# A nanobody against the enamine deaminase RidA

A tyrosine at the end of a helix marks this site on RidA, an enamine deaminase from Alphaproteobacteria. Around it lies a helical surface of mixed hydrophobic and charged residues. All structures and binding outcomes described here were computed rather than measured.

Target sequence: MAKITRTNPEGISKPFSNYSHVVTAEGAQKLVFCAGQVGADVDGKVLPPDDFDAQAKMVMANLTKALAAGGAKIADVTKITIYICNPHDVPKARGLLQTYFAGAAPASTLCILRGLANPNFLLEIEAIAAV

Starting nanobody: QVQLVESGGGLVQAGDSLRVSCAGSGFTSKFDSVGWFRQAPGKEREFVASIFEDGIINYADSVRGRFTISRDNAESMMYLQMNSLKPEDTAVYYCAAWDFSDVDDFGNLGGAYWGQGTQVTVSS

In silico complex, binder last:
């Protein structure tokens, strides 16, 4: 089982939300790389393009399943990248970090993009875990 | 309108176990997440554990492996089983319920419903 250390070094501004500047994993037996997860159900049906909350919940459910396929849990995530398309959704993206990753702040990148592979996707989340 | 009530706090010795409970009308199935926070004297309130409607569970690193969160939606109850208690676990434990979208711009659970807290004291 990996020893996870989360640090915010002196000389870098404090994180702007619930993330760590640096996450180290020592003695990991396995790295789990999750492809970006999107707001689509098991049949590939995209949730409504005006419902960020529904898509975000689906993304987190899909990410949890992807992690589990590699034998990892959300708490094992060392790095997360969150892609959104609308700057108005930044507070909700921070809400995902504050809630789903509460107690285990990963290293994080949040980017606002012009679009994702399907224009109806409102967000996409990829993750790296260490176990 | 949701009122959350904690119970089960008390004075215990290091190494003991204690279970705290949270009751509220329908709250365990009404929100994205329900969970526990704690506040030690002179410190800010900190996250302890949460359980989402879809079964996702989070723990703070300081309690992982020692504490177990669970819920009973039929009885609208949430529990925190605290094993191997340490003096550092001494705090007022708060039950909370929230949606991820109710977090304010600074990451605070401003829209959350909170209980009144229950004191847990762990003597050495």
């Amino acid at each position: 089982m990996a020893k996870i250390t989360r640090t915010n070094p002196e000389g870098i501004s404090k994180p702007f939300s619930n993330y760590s500047h640096v996450v180290t994993a020592e003695g990991a037996q396995k790295l789990v790389f999750c492809a970006g997860q999107v707001g689509a159900d098991v049949d590939g049906k995209v949730l409504p393009p005006d419902d960020f909350d529904a898509q975000a919940k689906m993304v987190m459910a899909n990410l949890t399943k992807a992690l589990a396929a590699g034998g990892a849990k959300i708490a094992d995530v060392t790095k997360i990248t969150i892609y959104i398309c609308n700057p108005h959704d930044v507070p909700k993206a921070r809400g995902l970090l504050q809630t789903y990753f509460a107690g285990a702040a990963p290293a994080s990148t949040l980017c606002i993009l012009r679009g994702l592979a399907n224009p109806n996707f409102l967000l996409e989340i990829e993750a790296i875990a260490a176990v | 309108q949701v009122q959350l009530v904690e119970s089960g706090g008390g004075l215990v010795q290091a190494g003991d176990s204690l279970r705290v409970s949270c009751a509220g009308s329908g709250f365990t199935s009404k929100f994205d997440s329900v969970g526990w926070f704690r506040q030690a004297p002179g410190k800010e309130r900190e996250f302890v554990a949460s359980i989402f409607e879809d079964g996702i569970i989070n723990y703070a690193d300081s309690v992982r492996g020692r504490f177990t969160i669970s819920r009973d939606n039929a009885e609208s109850m949430m529990y925190l089983q605290m094993n191997s208690l340490k003096p550092e676990d001494t705090a007022v434990y708060y039950c909370a319920a929230w949606d991820f979208s109710d977090v304010d711009d600074f990451g605070n659970l401003g829209g959350a419903y909170w209980g009144q807290g229950t004191q847990v004291t762990v003597s050495s």

Numbering runs sequentially along each chain, without an antibody scheme. Substitutions always refer to the binder.

At the start, binder F100 in CDR3 lay between two target helices, against D53, A56, K57, K92, G95, L96 and T99. Its neighbor S101 hydrogen-bonded to target D53. From CDR2, F52 and I56 rested on the tyrosine, target Y100, while CDR1 D32 formed a salt bridge with target K57.

## Round 1: F100V, S101K, G107S

With F100V, S101K and G107S in CDR3, computed binding went down. No reliable pose emerged, so any explanation is an inference from the old contacts. Valine would fill much less of the space between the helices, and lysine would put a positive charge beside target K92. G107 had only grazed target Q98.

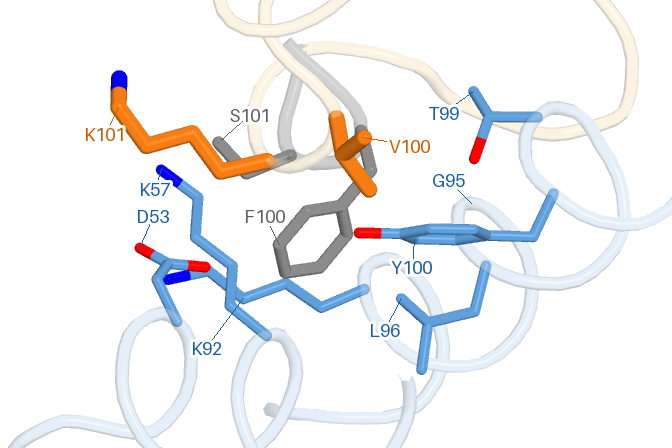
F100V and S101K near target D53, K92 and L96, with old side chains gray, new ones orange and target residues blue. Only one of the repeated predictions is pictured each time, with dashes for its possible hydrogen bonds; the discussion ignores those that don't recur across predictions.

## Round 2: F100L, S101E

The pair F100L and S101E sent computed binding sharply down, and the binder could not be placed with confidence. Leucine is hydrophobic but lacks a broad, flat ring. Glutamate would bring a negative charge toward target D53, where serine had made a hydrogen bond. Either could have been responsible.

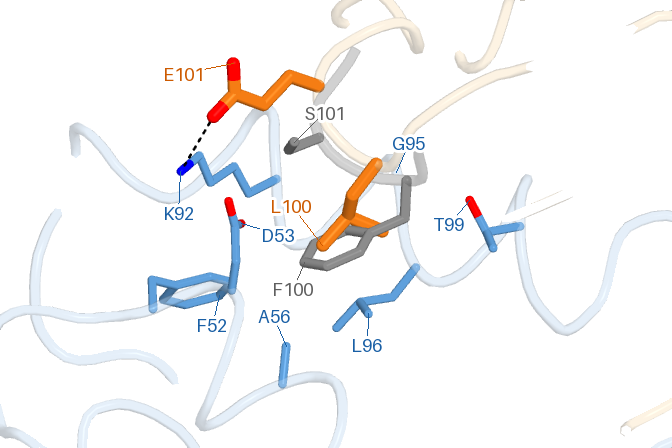
F100L and S101E near target D53, K92 and L96.

## Round 3: S50T, Y59W, F100V, L109N

Combining S50T, Y59W, F100V and L109N also brought computed binding far down, leaving the pose uncertain. Binder S50 and L109 had only brushed target T99, and Y59 had skimmed target A102 and G103. The phenylalanine had the most contact to lose, making it the likeliest cause, though it was not changed alone.

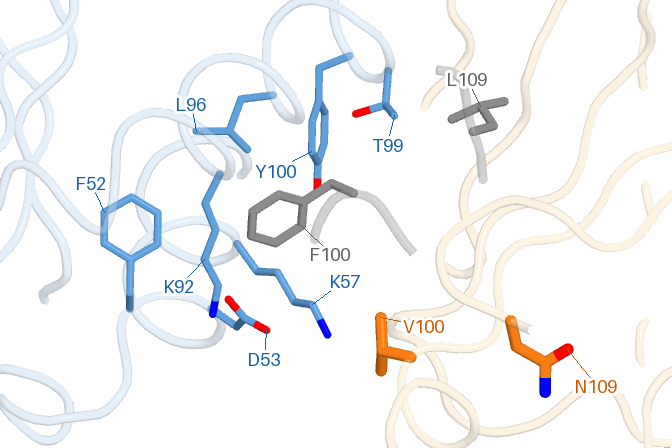
F100V and L109N, laid onto the earlier pose, near target L96, T99 and Y100.

## Round 4: S101D, V103N

After S101D and V103N, computed binding went down steeply, with no dependable pose. Aspartate would face the like charge of target D53. Asparagine would put a polar amide where valine had nestled against target G95 and Q98. Keeping binder F100 was not enough to offset the pair.

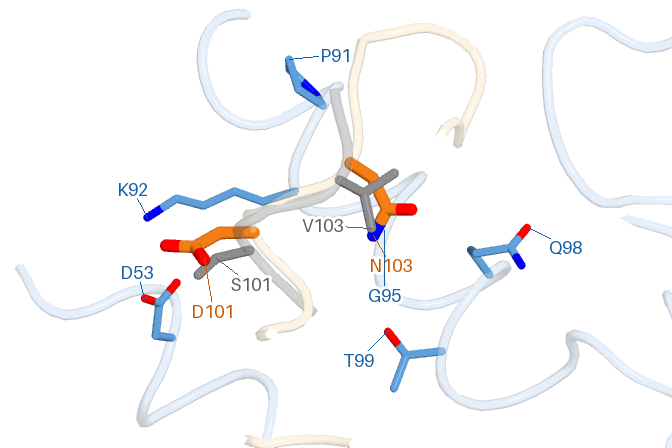
S101D and V103N near target D53, G95 and Q98.

## Round 5: I56V, I57E

In CDR2, I56V and I57E took computed binding down and left the binder's placement unresolved. Binder I56 had reached target T64, I74 and Y100, and valine, one carbon shorter, may have covered that patch less well. Binder I57 had no lasting contact to suggest what glutamate did.

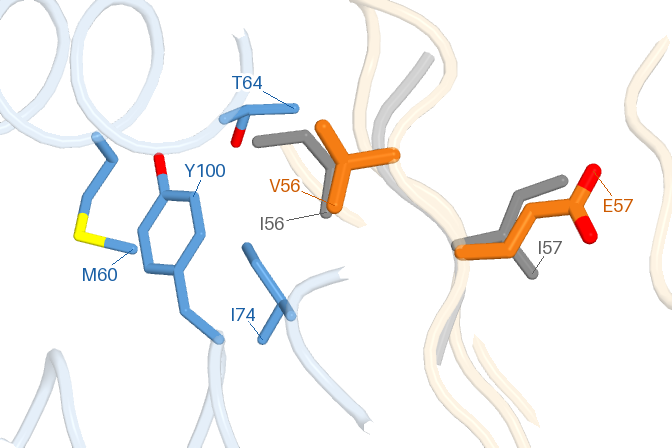
I56V and I57E, laid onto the earlier pose, near target T64, I74 and Y100.

## Round 6: S50A, D104V

With S50A in CDR2 and D104V in CDR3, computed binding went up, and this became the running best. Position 50 lost its faint touch on target T99. Position 104, previously without steady contact, now hydrogen-bonded through its backbone to target Q98. Since that bond did not use the side chain, valine may have helped by reshaping the loop.

Elsewhere, binder D32 and E53 gained packing on target K57, and D54 on target A61. Binder D61 lost a salt bridge to target R6.

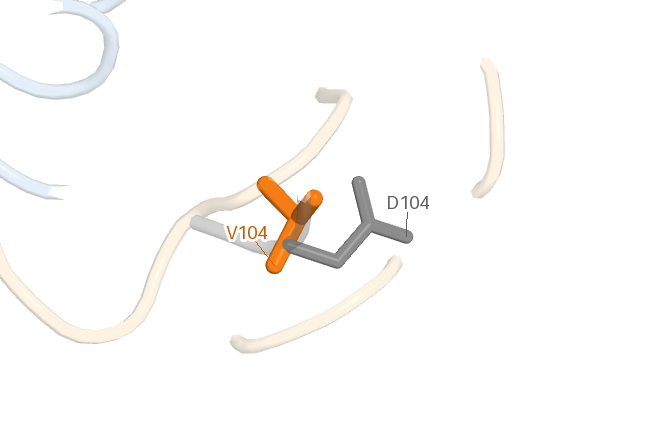
D104V, with no target residue close enough to be drawn.

## Round 7: N58K, D105K

Introducing N58K and D105K drove computed binding far down from the new running best, and no trustworthy pose remained. Binder N58 in CDR2 had hydrogen-bonded to the backbone of target Y100 and A102, an arrangement a long lysine would struggle to copy. D105 had scarcely reached target Q98, so the effect of its charge reversal was unclear.

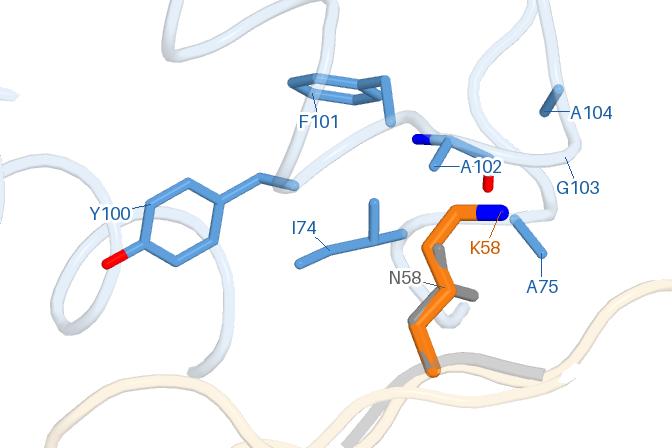
N58K, laid onto the earlier pose, near target Y100, F101 and A102.

## Round 8: N58D, S101R, V104P

Computed binding under N58D, S101R and V104P went down heavily, again without a settled pose. Aspartate cannot donate side-chain hydrogen bonds as asparagine does, and arginine would be bulky and positive beside target K92. Proline lacks a backbone NH and might have disturbed the bond from position 104 to target Q98.

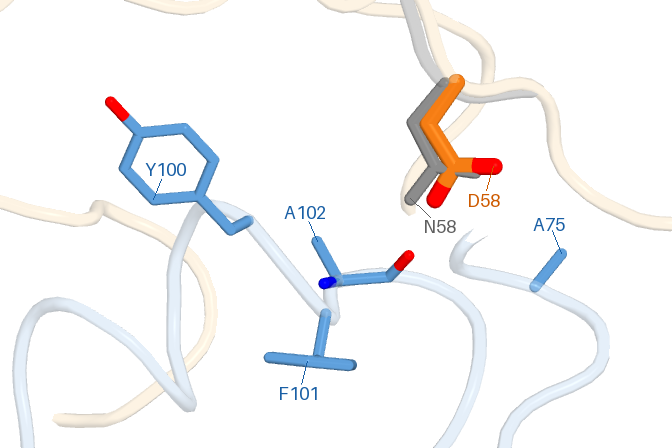
N58D, laid onto the earlier pose, near target Y100, F101 and A102.

## Round 9: A50S, D54I, L109W

Together, A50S, D54I and L109W moved computed binding up, and all were carried into the running best. The restored serine barely met target A102. Isoleucine kept the contact of position 54 with target A61, offering a nonpolar partner for alanine's methyl group. Tryptophan in CDR3 lay against target Q98, where leucine had made no steady contact.

Binder W98 also gained a hydrogen bond to target T99, while E53 lost its salt bridge to target K57. Better packing plausibly outweighed that loss, but no single substitution could be credited.

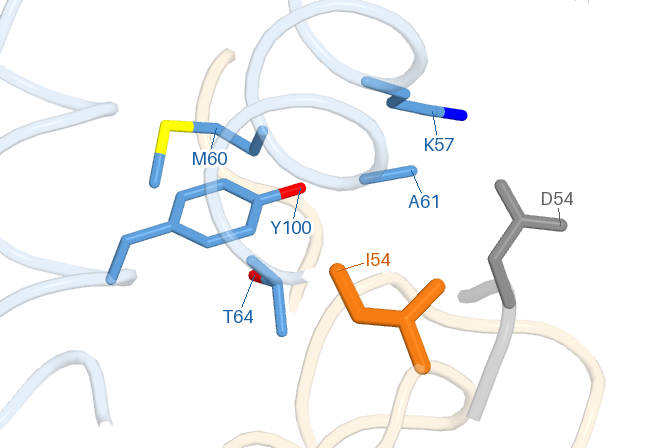
D54I near target M60, A61 and Y100.

## Round 10: I56T, D105P, F106T

The set I56T, D105P and F106T pushed computed binding down. Threonine 56 touched target T64 and I74 but no longer Y100. Proline 105 traded a backbone hydrogen bond to target Q98 for packing on target R94. Threonine 106 gained a backbone bond to Q98 but gave up the phenylalanine's contact with target loop residues S17 and N18. The new contacts apparently did not repay the old ones.

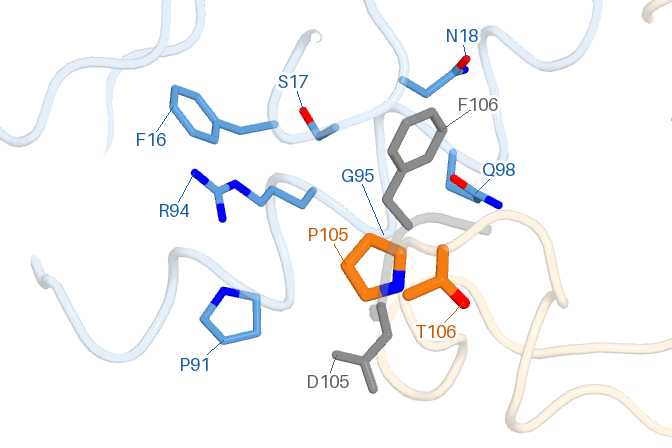
D105P and F106T near target S17, N18, R94 and Q98.

## Round 11: I56V, V104D, F106N, W109L

When I56V, V104D, F106N and W109L were combined, computed binding went a long way down. Valine 56 kept target I74 but lost Y100. The CDR3 positions all lost their packing: 104 on target P91, 106 on S17 and N18, and 109 on Q98. Smaller or more polar side chains seem to have loosened the loop's hold.

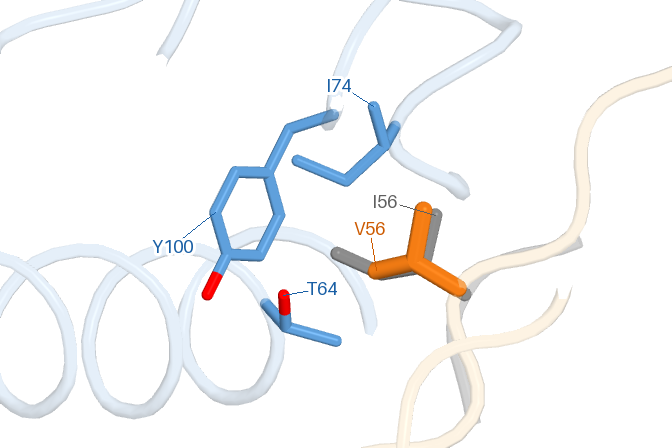
I56V near target T64, I74 and Y100.

## Round 12: F100W, F106Y

Enlarging two rings with F100W and F106Y sent computed binding far down. Tryptophan stayed between the helices but lost target K57 and G95, while tyrosine 106 shifted from target S17 and N18 to F16 and S17. Binder W98 lost its hydrogen bond to target T99. The larger ring at 100 may have fitted poorly, although its effect was not isolated.

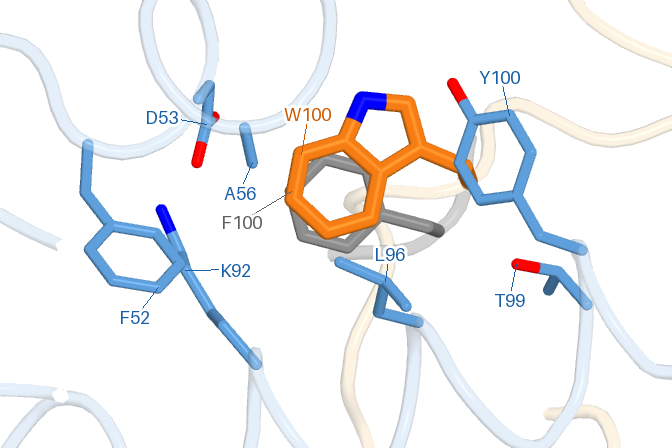
F100W near target F52, A56, L96 and Y100.

## Round 13: D99N, W109L

Following D99N and W109L, computed binding went down markedly. Position 99 had no steady target contact in either form, whereas leucine 109 lost the tryptophan's packing on target Q98. Binder V103 also lost its backbone bond to Q98, and V104 left target P91. The tryptophan may have braced this stretch, though D99 could have supported the loop internally.

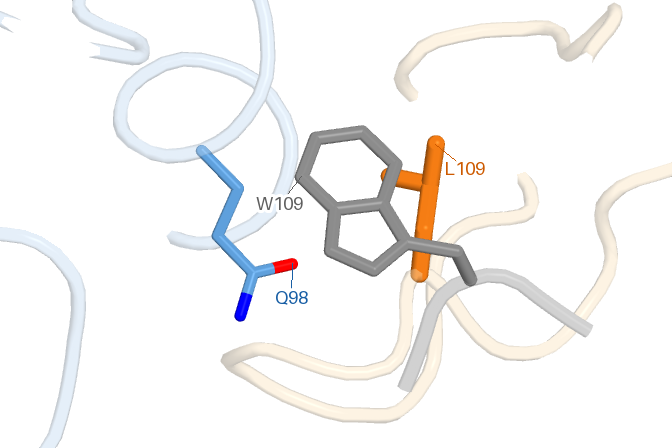
W109L beside target Q98.

## Round 14: D32S, F100Y, V104S, G107S

A variant with D32S, F100Y, V104S and G107S saw computed binding go sharply down. Serine 32 lost the salt bridge to target K57. The new tyrosine hydrogen-bonded to target D53, but its ring left target F52, A56, K57 and Y100, and binder S101 lost its own bond to D53. Serine 104 still touched target P91, while serine 107 lost glycine's backbone bond to target Q98. One added hydrogen bond evidently could not cover these losses.

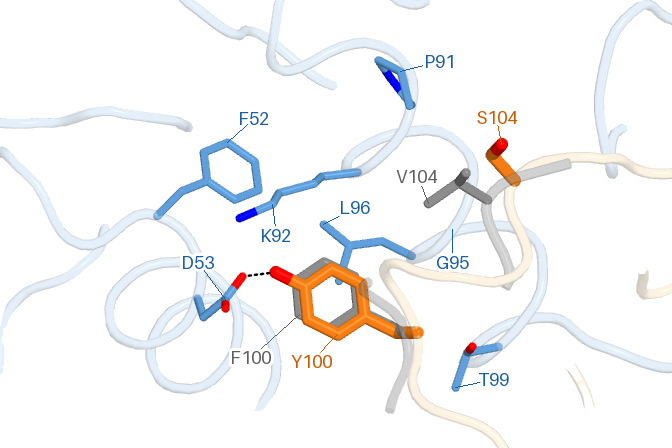
F100Y and V104S near target D53, P91 and L96.

## Round 15: K30S, E53D, N58G

With K30S, E53D and N58G, computed binding went far down. Position 30 in CDR1 made no steady contact before or after. Binder D53 gained a salt bridge to target K57, but glycine 58 gave up asparagine's hydrogen bond to the target Y100 backbone and its packing on A102. The bonds from binder W98 to target T99, and from V103 and D105 to target Q98, also disappeared, suggesting a wider shift.

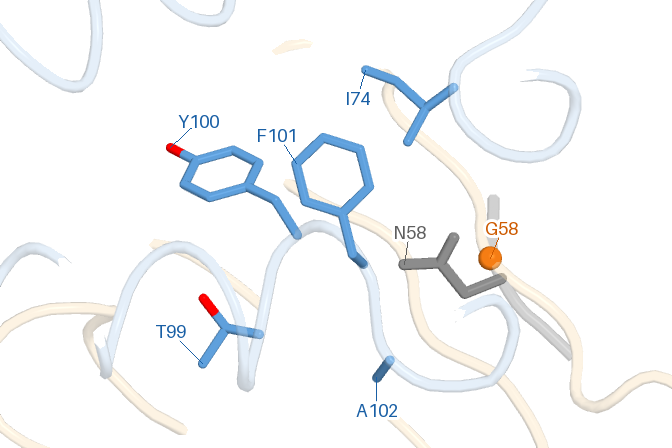
N58G near target T99, Y100 and A102.

## Round 16: K30S, F52T, E53D, N58G

Making K30S, F52T, E53D and N58G together brought computed binding up, giving a new running best. Threonine 52 kept contact with target Y100 but released T99, and binder D53 now hydrogen-bonded to that tyrosine. Glycine 58 just grazed target A102, and serine 30 stayed out of contact. Binder I54 gained target M60 and Y100, and F106 gained target F16.

Only F52T separated this variant from the previous one, so it made the difference in this background. Removing the ring may have let CDR2 settle differently around the tyrosine. Its effect without the other substitutions was not tested.

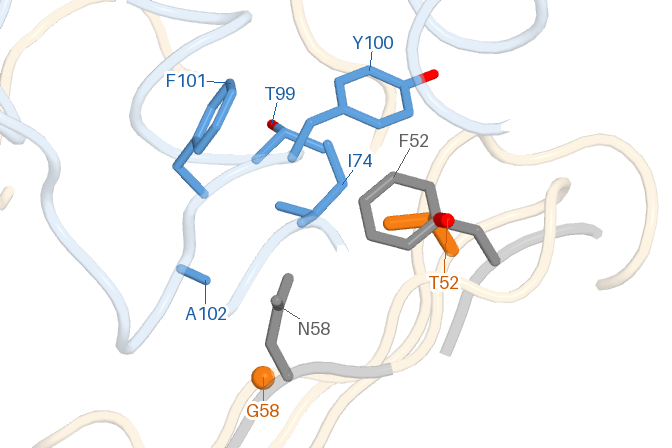
F52T and N58G near target T99, Y100 and A102.

## The resulting design

The round 16 design was the best overall, with a confidently modelled interface and computed binding far above the start. It carried K30S, F52T, E53D, D54I, N58G, D104V and L109W.

Final nanobody: QVQLVESGGGLVQAGDSLRVSCAGSGFTSSFDSVGWFRQAPGKEREFVASITDIGIIGYADSVRGRFTISRDNAESMMYLQMNSLKPEDTAVYYCAAWDFSDVVDFGNWGGAYWGQGTQVTVSS

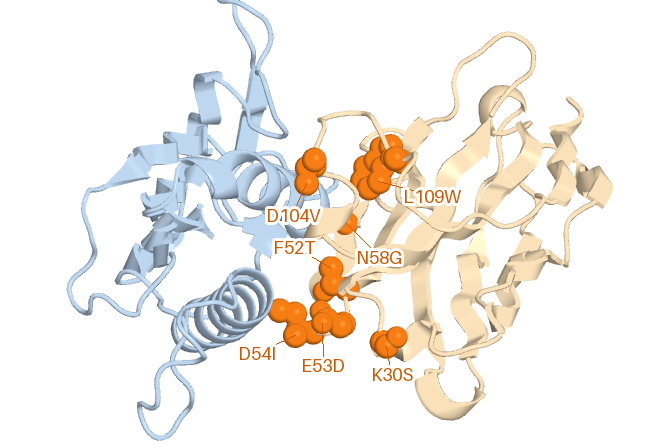
The final complex, target pale blue and binder pale orange, with side chains that differ from the start as orange spheres.

## What the predictions favor

Between the target's helices, the predictions favored phenylalanine at binder position 100, beside a small, neutral S101 bonding to target D53. Every variant with another residue at either position fared worse, always alongside other substitutions. Binder D32 supplied the negative partner for target K57.

Around target Y100, they favored isoleucines at 54 and 56, with threonine at 52 and a hydrogen-bonding aspartate at 53. In that setting, glycine at 58 was favored only once the ring at 52 was gone.

Along CDR3, they favored W98 against target T99, V104 against P91, F106 against the F16 to N18 loop, and W109 against Q98, which also bonded to the backbone of binder 103, 105 and 107. The changes to avoid appear to be resizing the ring at 100, adding charge at 101, shortening I56, and shrinking the aromatics at 106 and 109.